An arginine on a helix marks this site on a HIT family protein from Actinomycetes. Acidic side chains lie above and below it, and valines from the helix and a nearby strand form a hydrophobic patch alongside. The binder is an antibody Fv, numbered sequentially along each chain. Nothing here has been made or tested, so structures and outcomes alike are computed predictions.

Target sequence: MSGRTPVTVVAETDAVLAFEHTHPSHPVHIVVMPKQHTPSLVDLGEGGDALLLKVLTVARDVAARVQEEHGAARVTANLGSYQESEHLHIHVTYGHQLESA

Starting design: VH: QVQLQQPGAELVKPGASVKLSCKASGYTFTRYAIHWVKQRPGRGLEWIGRIEANSGLTAYNEKFKSKATLQVDKPSSTAYMQLSSLTSEDSAVYYCARHLVGSKIAFDYWGQGTTLTVSS VL: QAVVTQESALTTSPGETVTLTCRSSTGAVTTSNVANWVQEKPDHLFTGLIGGTSNRAPGVPARFSGSLIGDKAALTITGGQTEDEAIYFCALEFTFVDVFGGGTKLTVL

Folding the sequences together gives this model.
């Protein structure tokens, strides 16, 4: 993430980053993503299934924390026209979808 | 019977590093996170951080990010905390406590603590 | 960083009901702060009592209960006993980071 907009990192491993979304769509919106470039959930790049497992293992732990704090959590991956970045993002969210400003 | 075994004491010199251990037994280690907590007399408890045993995912108190490094060794069911650049301010009792992933009870079982003394 | 504040000391008598409180510098304590209560007895004996505001840990006596009262988390001991003399810490969670209060020394006379 060097040279990019700073984010609030909530948790991290050597391969995976979890941070608060800078433009959240929900009151609680955490992004979990691999540090290595991974185009999408269906195009894993060079990291393959092993990297995906690491990402999902972190997303599971992040979702557990959101559920502990708020009572529920949703885990989402966007594909195609729903994907705003060409890098895999797993969204962990809680609450009603926020209105666009 | 759940156990979190910690060495009773460690004596180290200023400027050194130390690696404190927390050996778990009597439960499935990878289902839990391990919290680390510092206690000094008159200072209460300070949460240092937490590590998820399965994923290695860590979260730290900002105060301790440059001081503490948390690790786990799954085969030995052991959590570790390394403290670097030791000073007299690091002299304290350090506890590990377990937390079932997904549970709202975040500190259900505690180790007996390691008394760390940093002295020349 | 958030500051979590507890009474420094309270005194009660056997059979009496006592309530310990836990306040956050960031505002009202809610269920999202996942309040936990921990008991410390002599020789550094720590036991988790309550988590998630009101959930009693297995094996913890029913006289211990947790709740939200006003803007604070609360630990209530109904019909306190002499063995309840201890230091009680609360912990509040703030987006994956835990913060302990300073602890309340409960004396049972």
């Amino acid at each position: 993430m060097s040279g990019r907009t700073p984010v609030t990192v909530v948790a991290e491993t050597d391969a995976v980053l979890a941070f608060e979304h800078t433009h959240p769509s929900h009151p609680v919106h955490i992004v979990v993503m691999p540090k290595q470039h991974t185009p999408s959930l269906v195009d894993l790049g060079e990291g393959g299934d092993a990297l995906l497992l690491k990402v999902l293992t972190v997303a599971r732990d992040v979702a557990a924390r959101v559920q502990e704090e708020h009572g529920a959590a949703r885990v989402t991956a966007n594909l195609g026209s729903y994907q705003e970045s060409e890098h895999l993002h797993i969204h962990v969210t809680y609450g009603h979808q926020l209105e666009s400003a | 019977q759940v156990q979190l075994q910690q060495p009773g004491a460690e004596l180290v010199k200023p400027g050194a590093s130390v690696k404190l251990s927390c050996k778990a037994s009597g439960y499935t280690f990878t289902r839990y996170a391990i919290h680390w907590v510092k206690q000094r007399p008159g200072r209460g408890l300070e949460w240092i951080g937490r590590i998820e045993a399965n994923s290695g995912l860590t979260a730290y108190n900002e105060k301790f990010k440059s001081k503490a490094t948390l690790q786990v060794d799954k085969p030995s069911s052991t959590a570790y905390m390394q403290l670097s650049s030791l000073t007299s301010e690091d002299s304290a009792v350090y506890y590990c406590a377990r937390h079932l992933v997904g549970s709202k009870i975040a500190f259900d079982y505690w180790g007996q603590g390691t008394t760390l003394t940093v002295s020349s | 960083q958030a500051v979590v504040t507890q009474e420094s000391a309270l005194t009660t008598s056997p059979g009496e009901t006592v309530t310990l409180t836990c306040r956050s510098s960031t505002g009202a304590v809610t269920t999202s702060n996942v309040a936990n209560w921990v008991q410390e007895k002599p020789d550094h004996l720590f036991t988790g009592l309550i988590g998630g505001t009101s959930n009693r840990a297995p094996g913890v006596p029913a006289r211990f209960s947790g709740s939200l009262i006003g803007d604070k988390a609360a630990l209530t001991i109904t019909g306190g006993q002499t063995e309840d003399e201890a230091i009680y810490f609360c912990a509040l969670e703030f987006t994956f980071v835990d913060v302990f209060g300073g602890g309340t020394k409960l004396t049972v006379l």

The arginine is the target's Arg65, and its acidic neighbors are Asp61, Glu68 and Glu69. At the start, heavy Glu52 forms a salt bridge with Arg65, heavy Leu57 lies against the target's Ala11, Glu12, Thr13 and Val58, and light Phe96 covers the valine patch. Binder residues are always labeled heavy or light, and the rest belong to the target. Each candidate is built on the baseline, the best design so far, which is initially the starting design.

Light S32A with light F96M presumably makes the binder inferior to the baseline. Light Ser32, in CDR-L1, hydrogen-bonds to His70 and the backbone of Glu69, while light Phe96, in CDR-L3, rests on Val10, Val62, Arg65, Val66 and Glu69. Alanine lacks the hydroxyl and methionine the flat ring. Either loss could matter, but the candidate has no reliable pose to inspect.

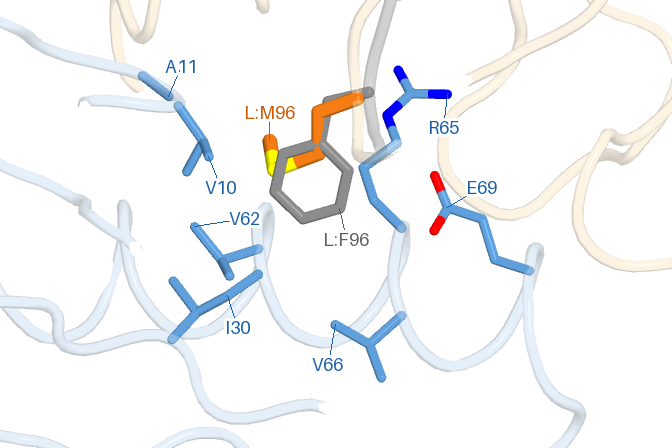
Light F96M near Val10, Val62, Arg65, Val66 and Glu69, with the old side chain gray, the new one orange and target residues blue. Only one of the repeated predictions is pictured each time, with dashes for its possible hydrogen bonds; the description keeps to bonds found in a majority of the models.

With heavy S55G and light T31F built in, the target is predicted to find the binder a much looser partner. Heavy Ser55, in CDR-H2, touches Thr57 and hydrogen-bonds to Asp61, a bond that glycine has no side chain to make. Light Thr31 only grazes Glu69, and phenylalanine adds considerable bulk there. No dependable pose emerges, so the cause stays uncertain.

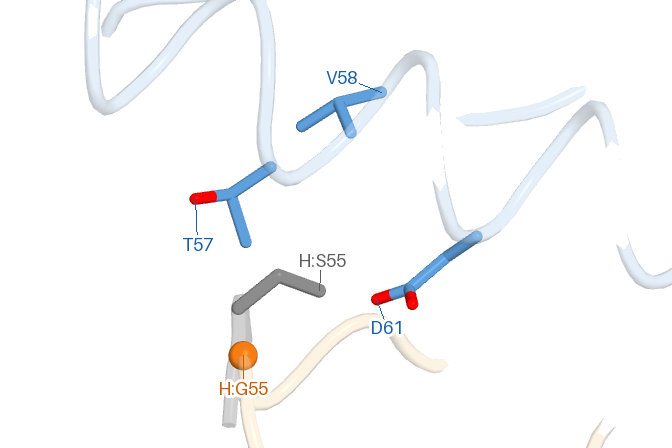
Heavy S55G beside Thr57, Val58 and Asp61.

The predicted effect of heavy H99Q and light E93R on binding is strongly favorable, and this candidate becomes the baseline. Light Glu93, in CDR-L3, holds a negative charge close to Glu68 and Glu69. Arginine replaces that repulsion with a salt bridge to Glu68 and still lies against Glu69. In CDR-H3, heavy His99 bonds to Arg65, whereas the new glutamine bonds to Glu68. Heavy Arg50 also gains a salt bridge to Glu68, and heavy Leu57 shifts toward Asp61 and Arg65. Charge reversal is the likeliest explanation, though the two substitutions are not separated.

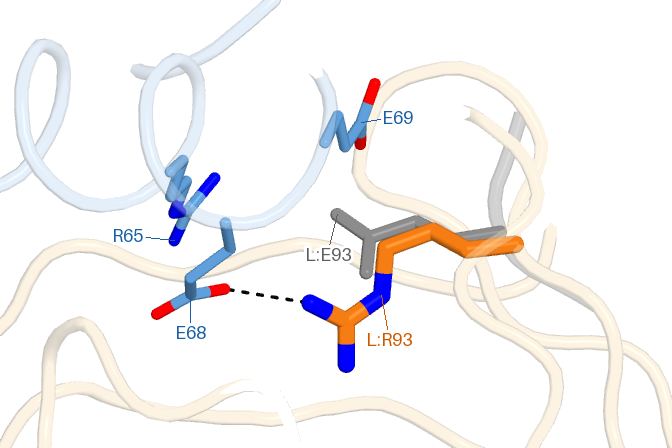
Light E93R with Arg65, Glu68 and Glu69.

Given heavy L57K and light F96V, the candidate is expected to fall far short of the baseline. Heavy Leu57, in CDR-H2, now sits against Ala11, Asp61, Val62 and Arg65, and light Phe96 reaches Ile30 as well as Val10 and Val66. Lysine brings charge to a partly hydrophobic surface, and valine is much shorter than phenylalanine. Both hydrophobic contacts are plausibly compromised, although the pose is unresolved.

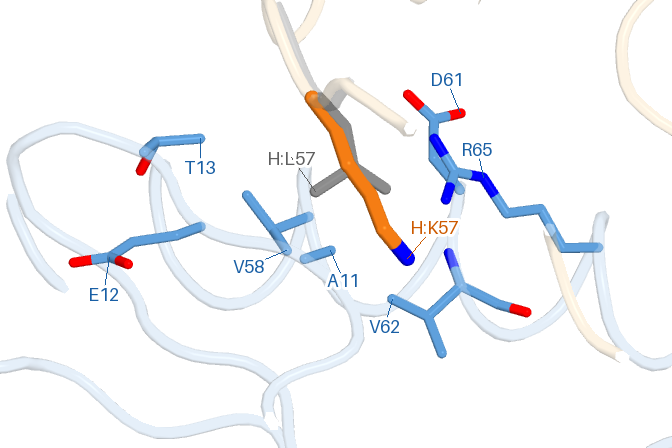
Heavy L57K, laid onto the earlier design's pose, near Ala11, Asp61, Val62 and Arg65.

As a ligand for the target, a binder carrying heavy T58S and heavy G102E is presumably far inferior to the baseline. Both original residues make backbone hydrogen bonds, heavy Thr58 with Arg65 and heavy Gly102 with Glu68. Serine merely drops a methyl group, but glutamate puts an acid beside an acid and restricts the CDR-H3 backbone. That makes it the likelier culprit, with no trustworthy pose to confirm it.

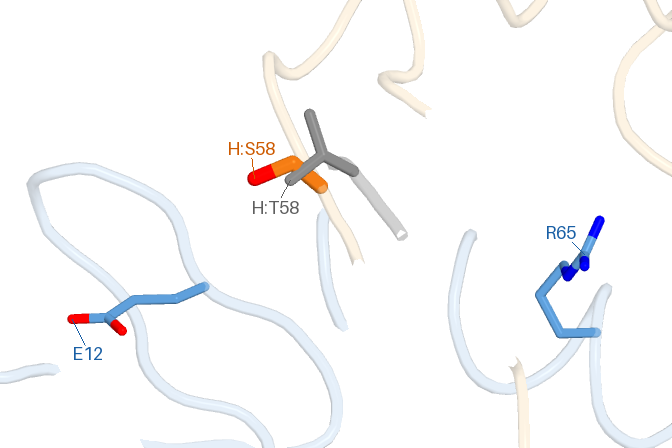
Heavy T58S beside Glu12 and Arg65.

If heavy V101T and heavy K104F are introduced into CDR-H3, the target is expected to hold the binder far more loosely. Heavy Lys104 hydrogen-bonds to the backbone of Glu68, whereas phenylalanine only leans on that residue. Threonine, like the valine it replaces, just brushes Asp61 and Ala64. The salt bridge from heavy Arg50 to Glu68 also disappears, so weaker polar engagement of Glu68 may explain the decline.

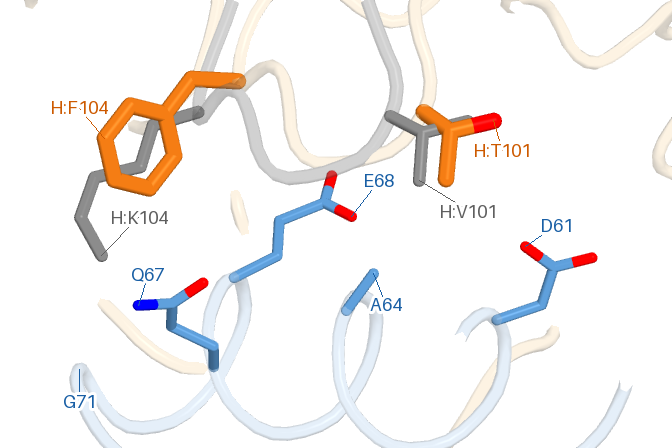
Heavy K104F and heavy V101T near Asp61, Ala64, Gln67 and Glu68.

The modeled effect of heavy L100R and heavy V101N on binding is detrimental. Arginine might seem suited to an acidic surface, yet like the leucine it only skims Glu68 and forms no salt bridge. Asparagine gives up the valine's faint contact with Asp61 and Ala64. Elsewhere, heavy Lys104 loses its bond to Glu68 and heavy Ser55 its packing on Thr57 and Val58, suggesting an indirect cost through loop placement.

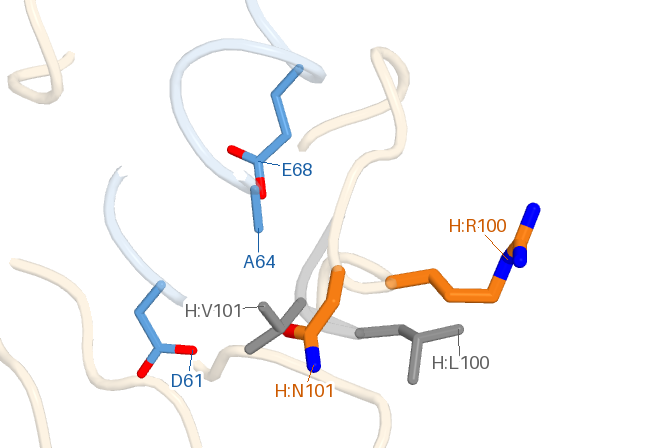
Heavy V101N and heavy L100R near Asp61, Ala64 and Glu68.

With heavy R50P and heavy L100I, the candidate is predicted to trail the baseline by a wide margin. Heavy Arg50, in CDR-H2, lies against Arg65 despite their like charges and bridges to Glu68. Proline scarcely reaches Arg65, cannot form the bridge and may distort the backbone. Isoleucine makes no lasting target contact, and the hydrogen bonds from heavy Thr58 and heavy Lys104 are lost too.

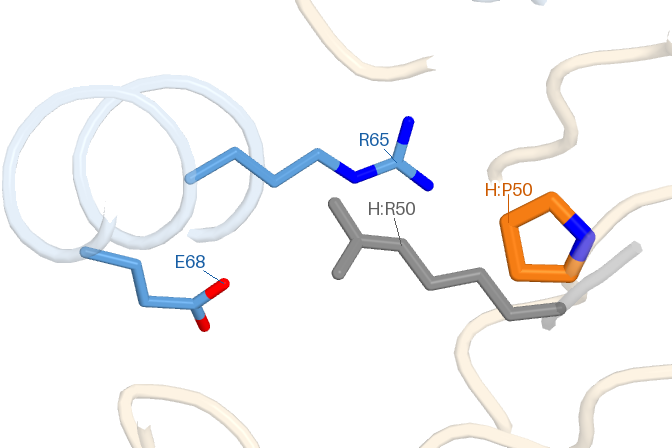
Heavy R50P with Arg65 and Glu68.

Heavy L57W together with light T95F presumably leaves the binder far inferior to the baseline. Heavy Leu57 fits between Ala11 and the helix, where tryptophan may be too large. Light Thr95 has only glancing contact with Glu20 and Glu69, an acidic setting with little obvious use for phenylalanine. Without a credible pose, both explanations remain conjecture.

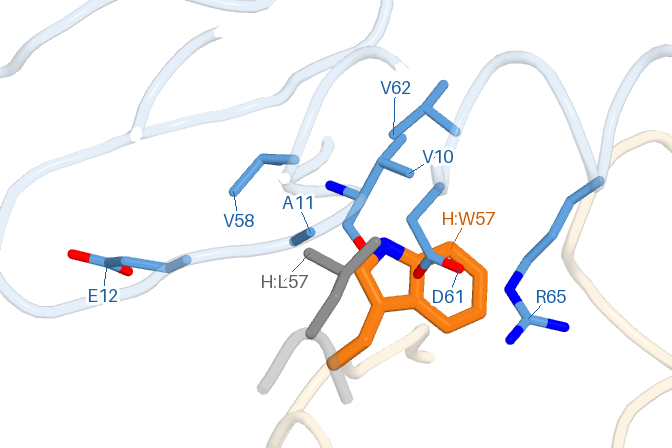
Heavy L57W among Ala11, Val58, Asp61, Val62 and Arg65.

Once heavy L57F and heavy K104R are installed, the target is predicted to find a much looser partner. Phenylalanine keeps the leucine's hydrophobicity but changes its shape against Val62 and Arg65. Arginine keeps the lysine's charge but changes the group that bonds to the backbone of Glu68. The pose becomes indeterminate, so even chemically similar replacements can be costly.

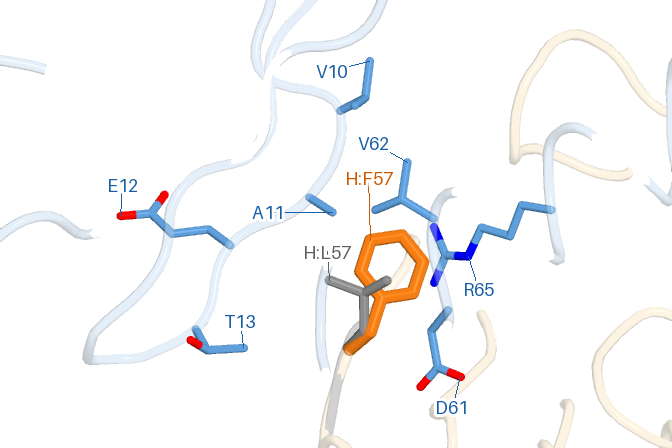
Heavy L57F, laid onto the earlier design's pose, near Ala11, Asp61, Val62 and Arg65.

The computed effect of heavy Q99H and heavy L100P on binding is favorable, and both pass into the new baseline. The restored histidine hydrogen-bonds to Glu68, as the glutamine does, and proline stays as marginal to Glu68 as leucine. The visible gain lies elsewhere: light Arg93 now bridges to Glu69 as well as Glu68. Proline may steady CDR-H3 in a useful shape, but its share cannot be separated from the histidine's.

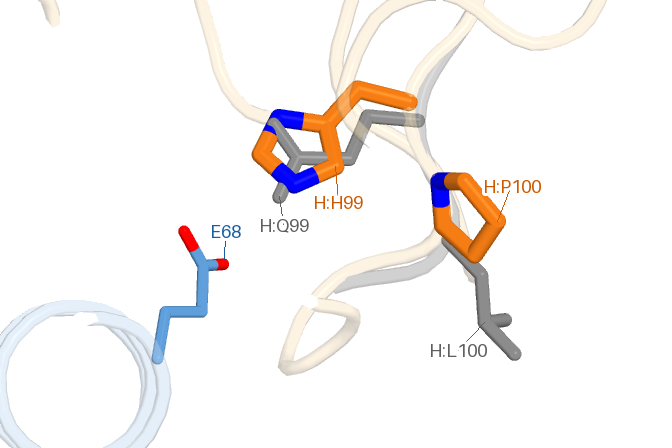
Heavy Q99H and heavy L100P beside Glu68.

Given heavy G56F and light S32D, the candidate is expected to roughly equal the baseline, which stays in place. Phenylalanine merely grazes Glu12 and Thr13, little more than the glycine does. Aspartate keeps the serine's hydrogen bond to His70 and packs against it, but drops the bond to the Glu69 backbone. Heavy Ser55 gains packing on Asp61 while heavy Arg50 loses its salt bridge, so gains and losses may cancel.

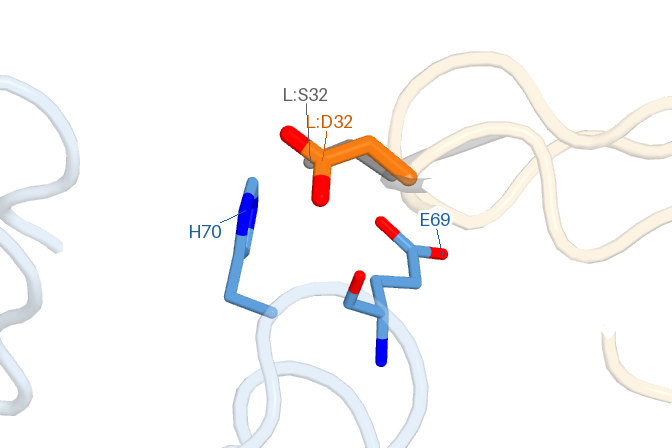
Light S32D with Glu69 and His70.

In terms of binding, heavy L57F with heavy T58L presumably makes the design far inferior to the baseline. Heavy Leu57 now contacts Ala11, Glu12, Val58, Asp61, Val62 and Arg65, and its backbone bonds to Arg65. Heavy Thr58 sits at the fringe, near the target's strand. No convincing pose is found. Phenylalanine has now fared badly with different partners, which suggests that the ring fits poorly here.

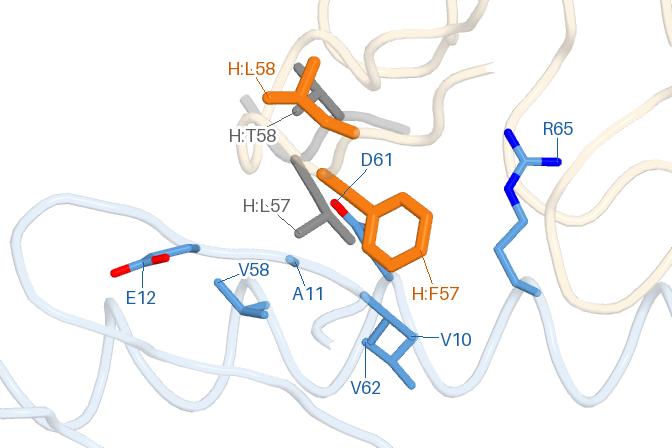
Heavy L57F and heavy T58L near Ala11, Glu12, Val58, Asp61, Val62 and Arg65.

If heavy G102R and light R93S are engineered in, the target is expected to find the binder a far looser partner. Serine offers a hydrogen bond to Glu69 in place of the arginine's salt bridges to Glu68 and Glu69. The new heavy Arg102 does not compensate: it makes no stable target contact, and the glycine's backbone bond to Glu68 is gone. Heavy Arg50 loses its bridge as well. Positive charge seems to help only where it can reach the acids.

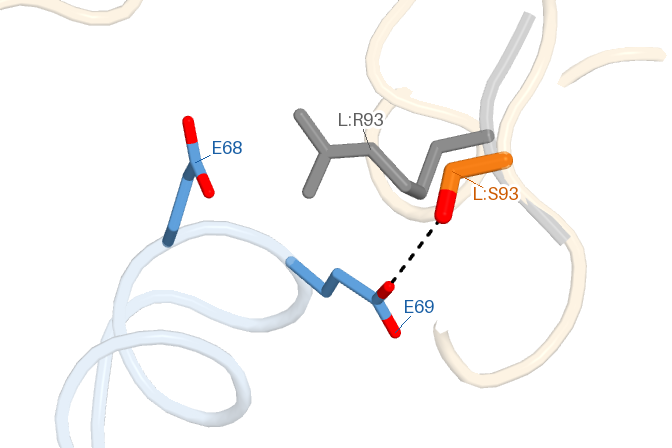
Light R93S with Glu68 and Glu69.

The predicted effect of heavy P100G and heavy V101I on binding is unfavorable. Glycine, like proline, hardly meets Glu68, and isoleucine keeps the valine's faint contacts with Asp61, Ala64 and Glu68. The contacts therefore do not explain the result, though a more flexible CDR-H3 is one possibility.

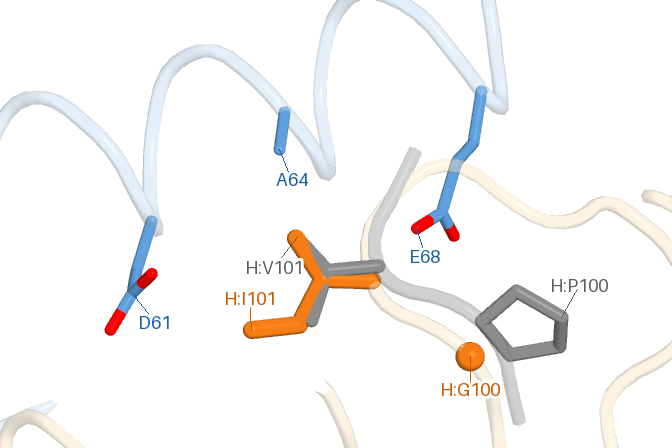
Heavy V101I and heavy P100G near Asp61, Ala64 and Glu68.

Carrying heavy E52D and heavy S55K, the candidate is expected to fall well short of the baseline. Heavy Glu52 packs on Asp61 and bridges to Arg65, a reach that the shorter aspartate may lack. Heavy Ser55 nestles against Thr57 and Val58 while bonding to Asp61, and lysine may crowd that spot despite its complementary charge. The pose is too uncertain to test either idea.

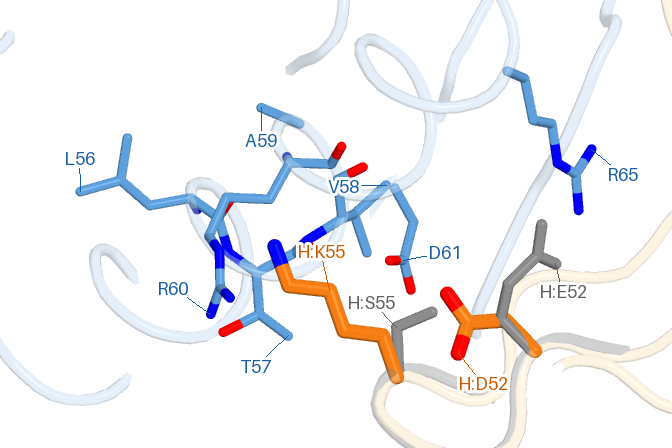
Heavy S55K and heavy E52D, laid onto the earlier design's pose, near Thr57, Val58, Asp61 and Arg65.

Heavy R50I with heavy S103T presumably makes the binder inferior to the baseline. Isoleucine still packs on Arg65 and removes the like-charge pairing, but forfeits the salt bridge to Glu68. Threonine, like serine, only brushes Glu68. Heavy Leu57 also slips from Asp61 and Arg65 toward Thr13. Since the bridge is also lost in the level S32D candidate, this wider shift may matter more than the bridge alone.

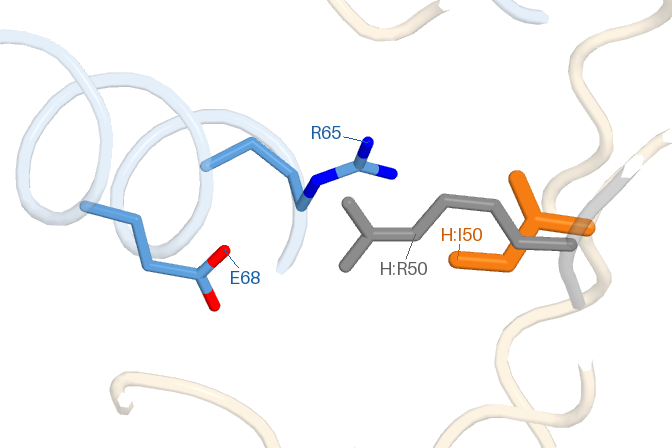
Heavy R50I with Arg65 and Glu68.

The best design overall is the baseline established by heavy Q99H and heavy L100P. Because the histidine is a reversion, it differs from the start only by heavy L100P and light E93R. It is predicted to bind far better than the starting design, with moderate confidence in the modeled interface.

Final design: VH: QVQLQQPGAELVKPGASVKLSCKASGYTFTRYAIHWVKQRPGRGLEWIGRIEANSGLTAYNEKFKSKATLQVDKPSSTAYMQLSSLTSEDSAVYYCARHPVGSKIAFDYWGQGTTLTVSS VL: QAVVTQESALTTSPGETVTLTCRSSTGAVTTSNVANWVQEKPDHLFTGLIGGTSNRAPGVPARFSGSLIGDKAALTITGGQTEDEAIYFCALRFTFVDVFGGGTKLTVL

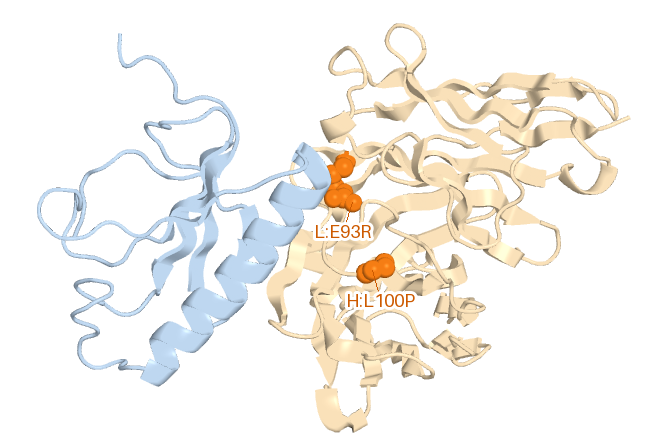
The whole final complex, with the target pale blue, the binder pale orange and side chains that differ from the start as orange spheres.

The predictions favor a binder that surrounds Glu68 and Glu69 with well-placed positive charges and hydrogen-bond donors. Arginine at light position 93 bridges both acids, while heavy Arg50, heavy His99, heavy Lys104 and the backbone of heavy Gly102 converge on Glu68. Proline at heavy position 100 may support this arrangement indirectly. Along the helix, the favored partners are a glutamate at heavy 52 for Arg65, a small hydroxyl at heavy 55 for Asp61, and a short polar side chain at light 32 for His70. The hydrophobic surface is best served by leucine at heavy 57 and phenylalanine at light 96.

The predictions argue against an acid at light 93, aromatic or charged replacements for heavy Leu57, smaller or more flexible substitutes for light Phe96, long charged side chains at heavy 102, and removing heavy Arg50. Because every candidate changes two residues at once, these preferences are inferences from pairs of substitutions.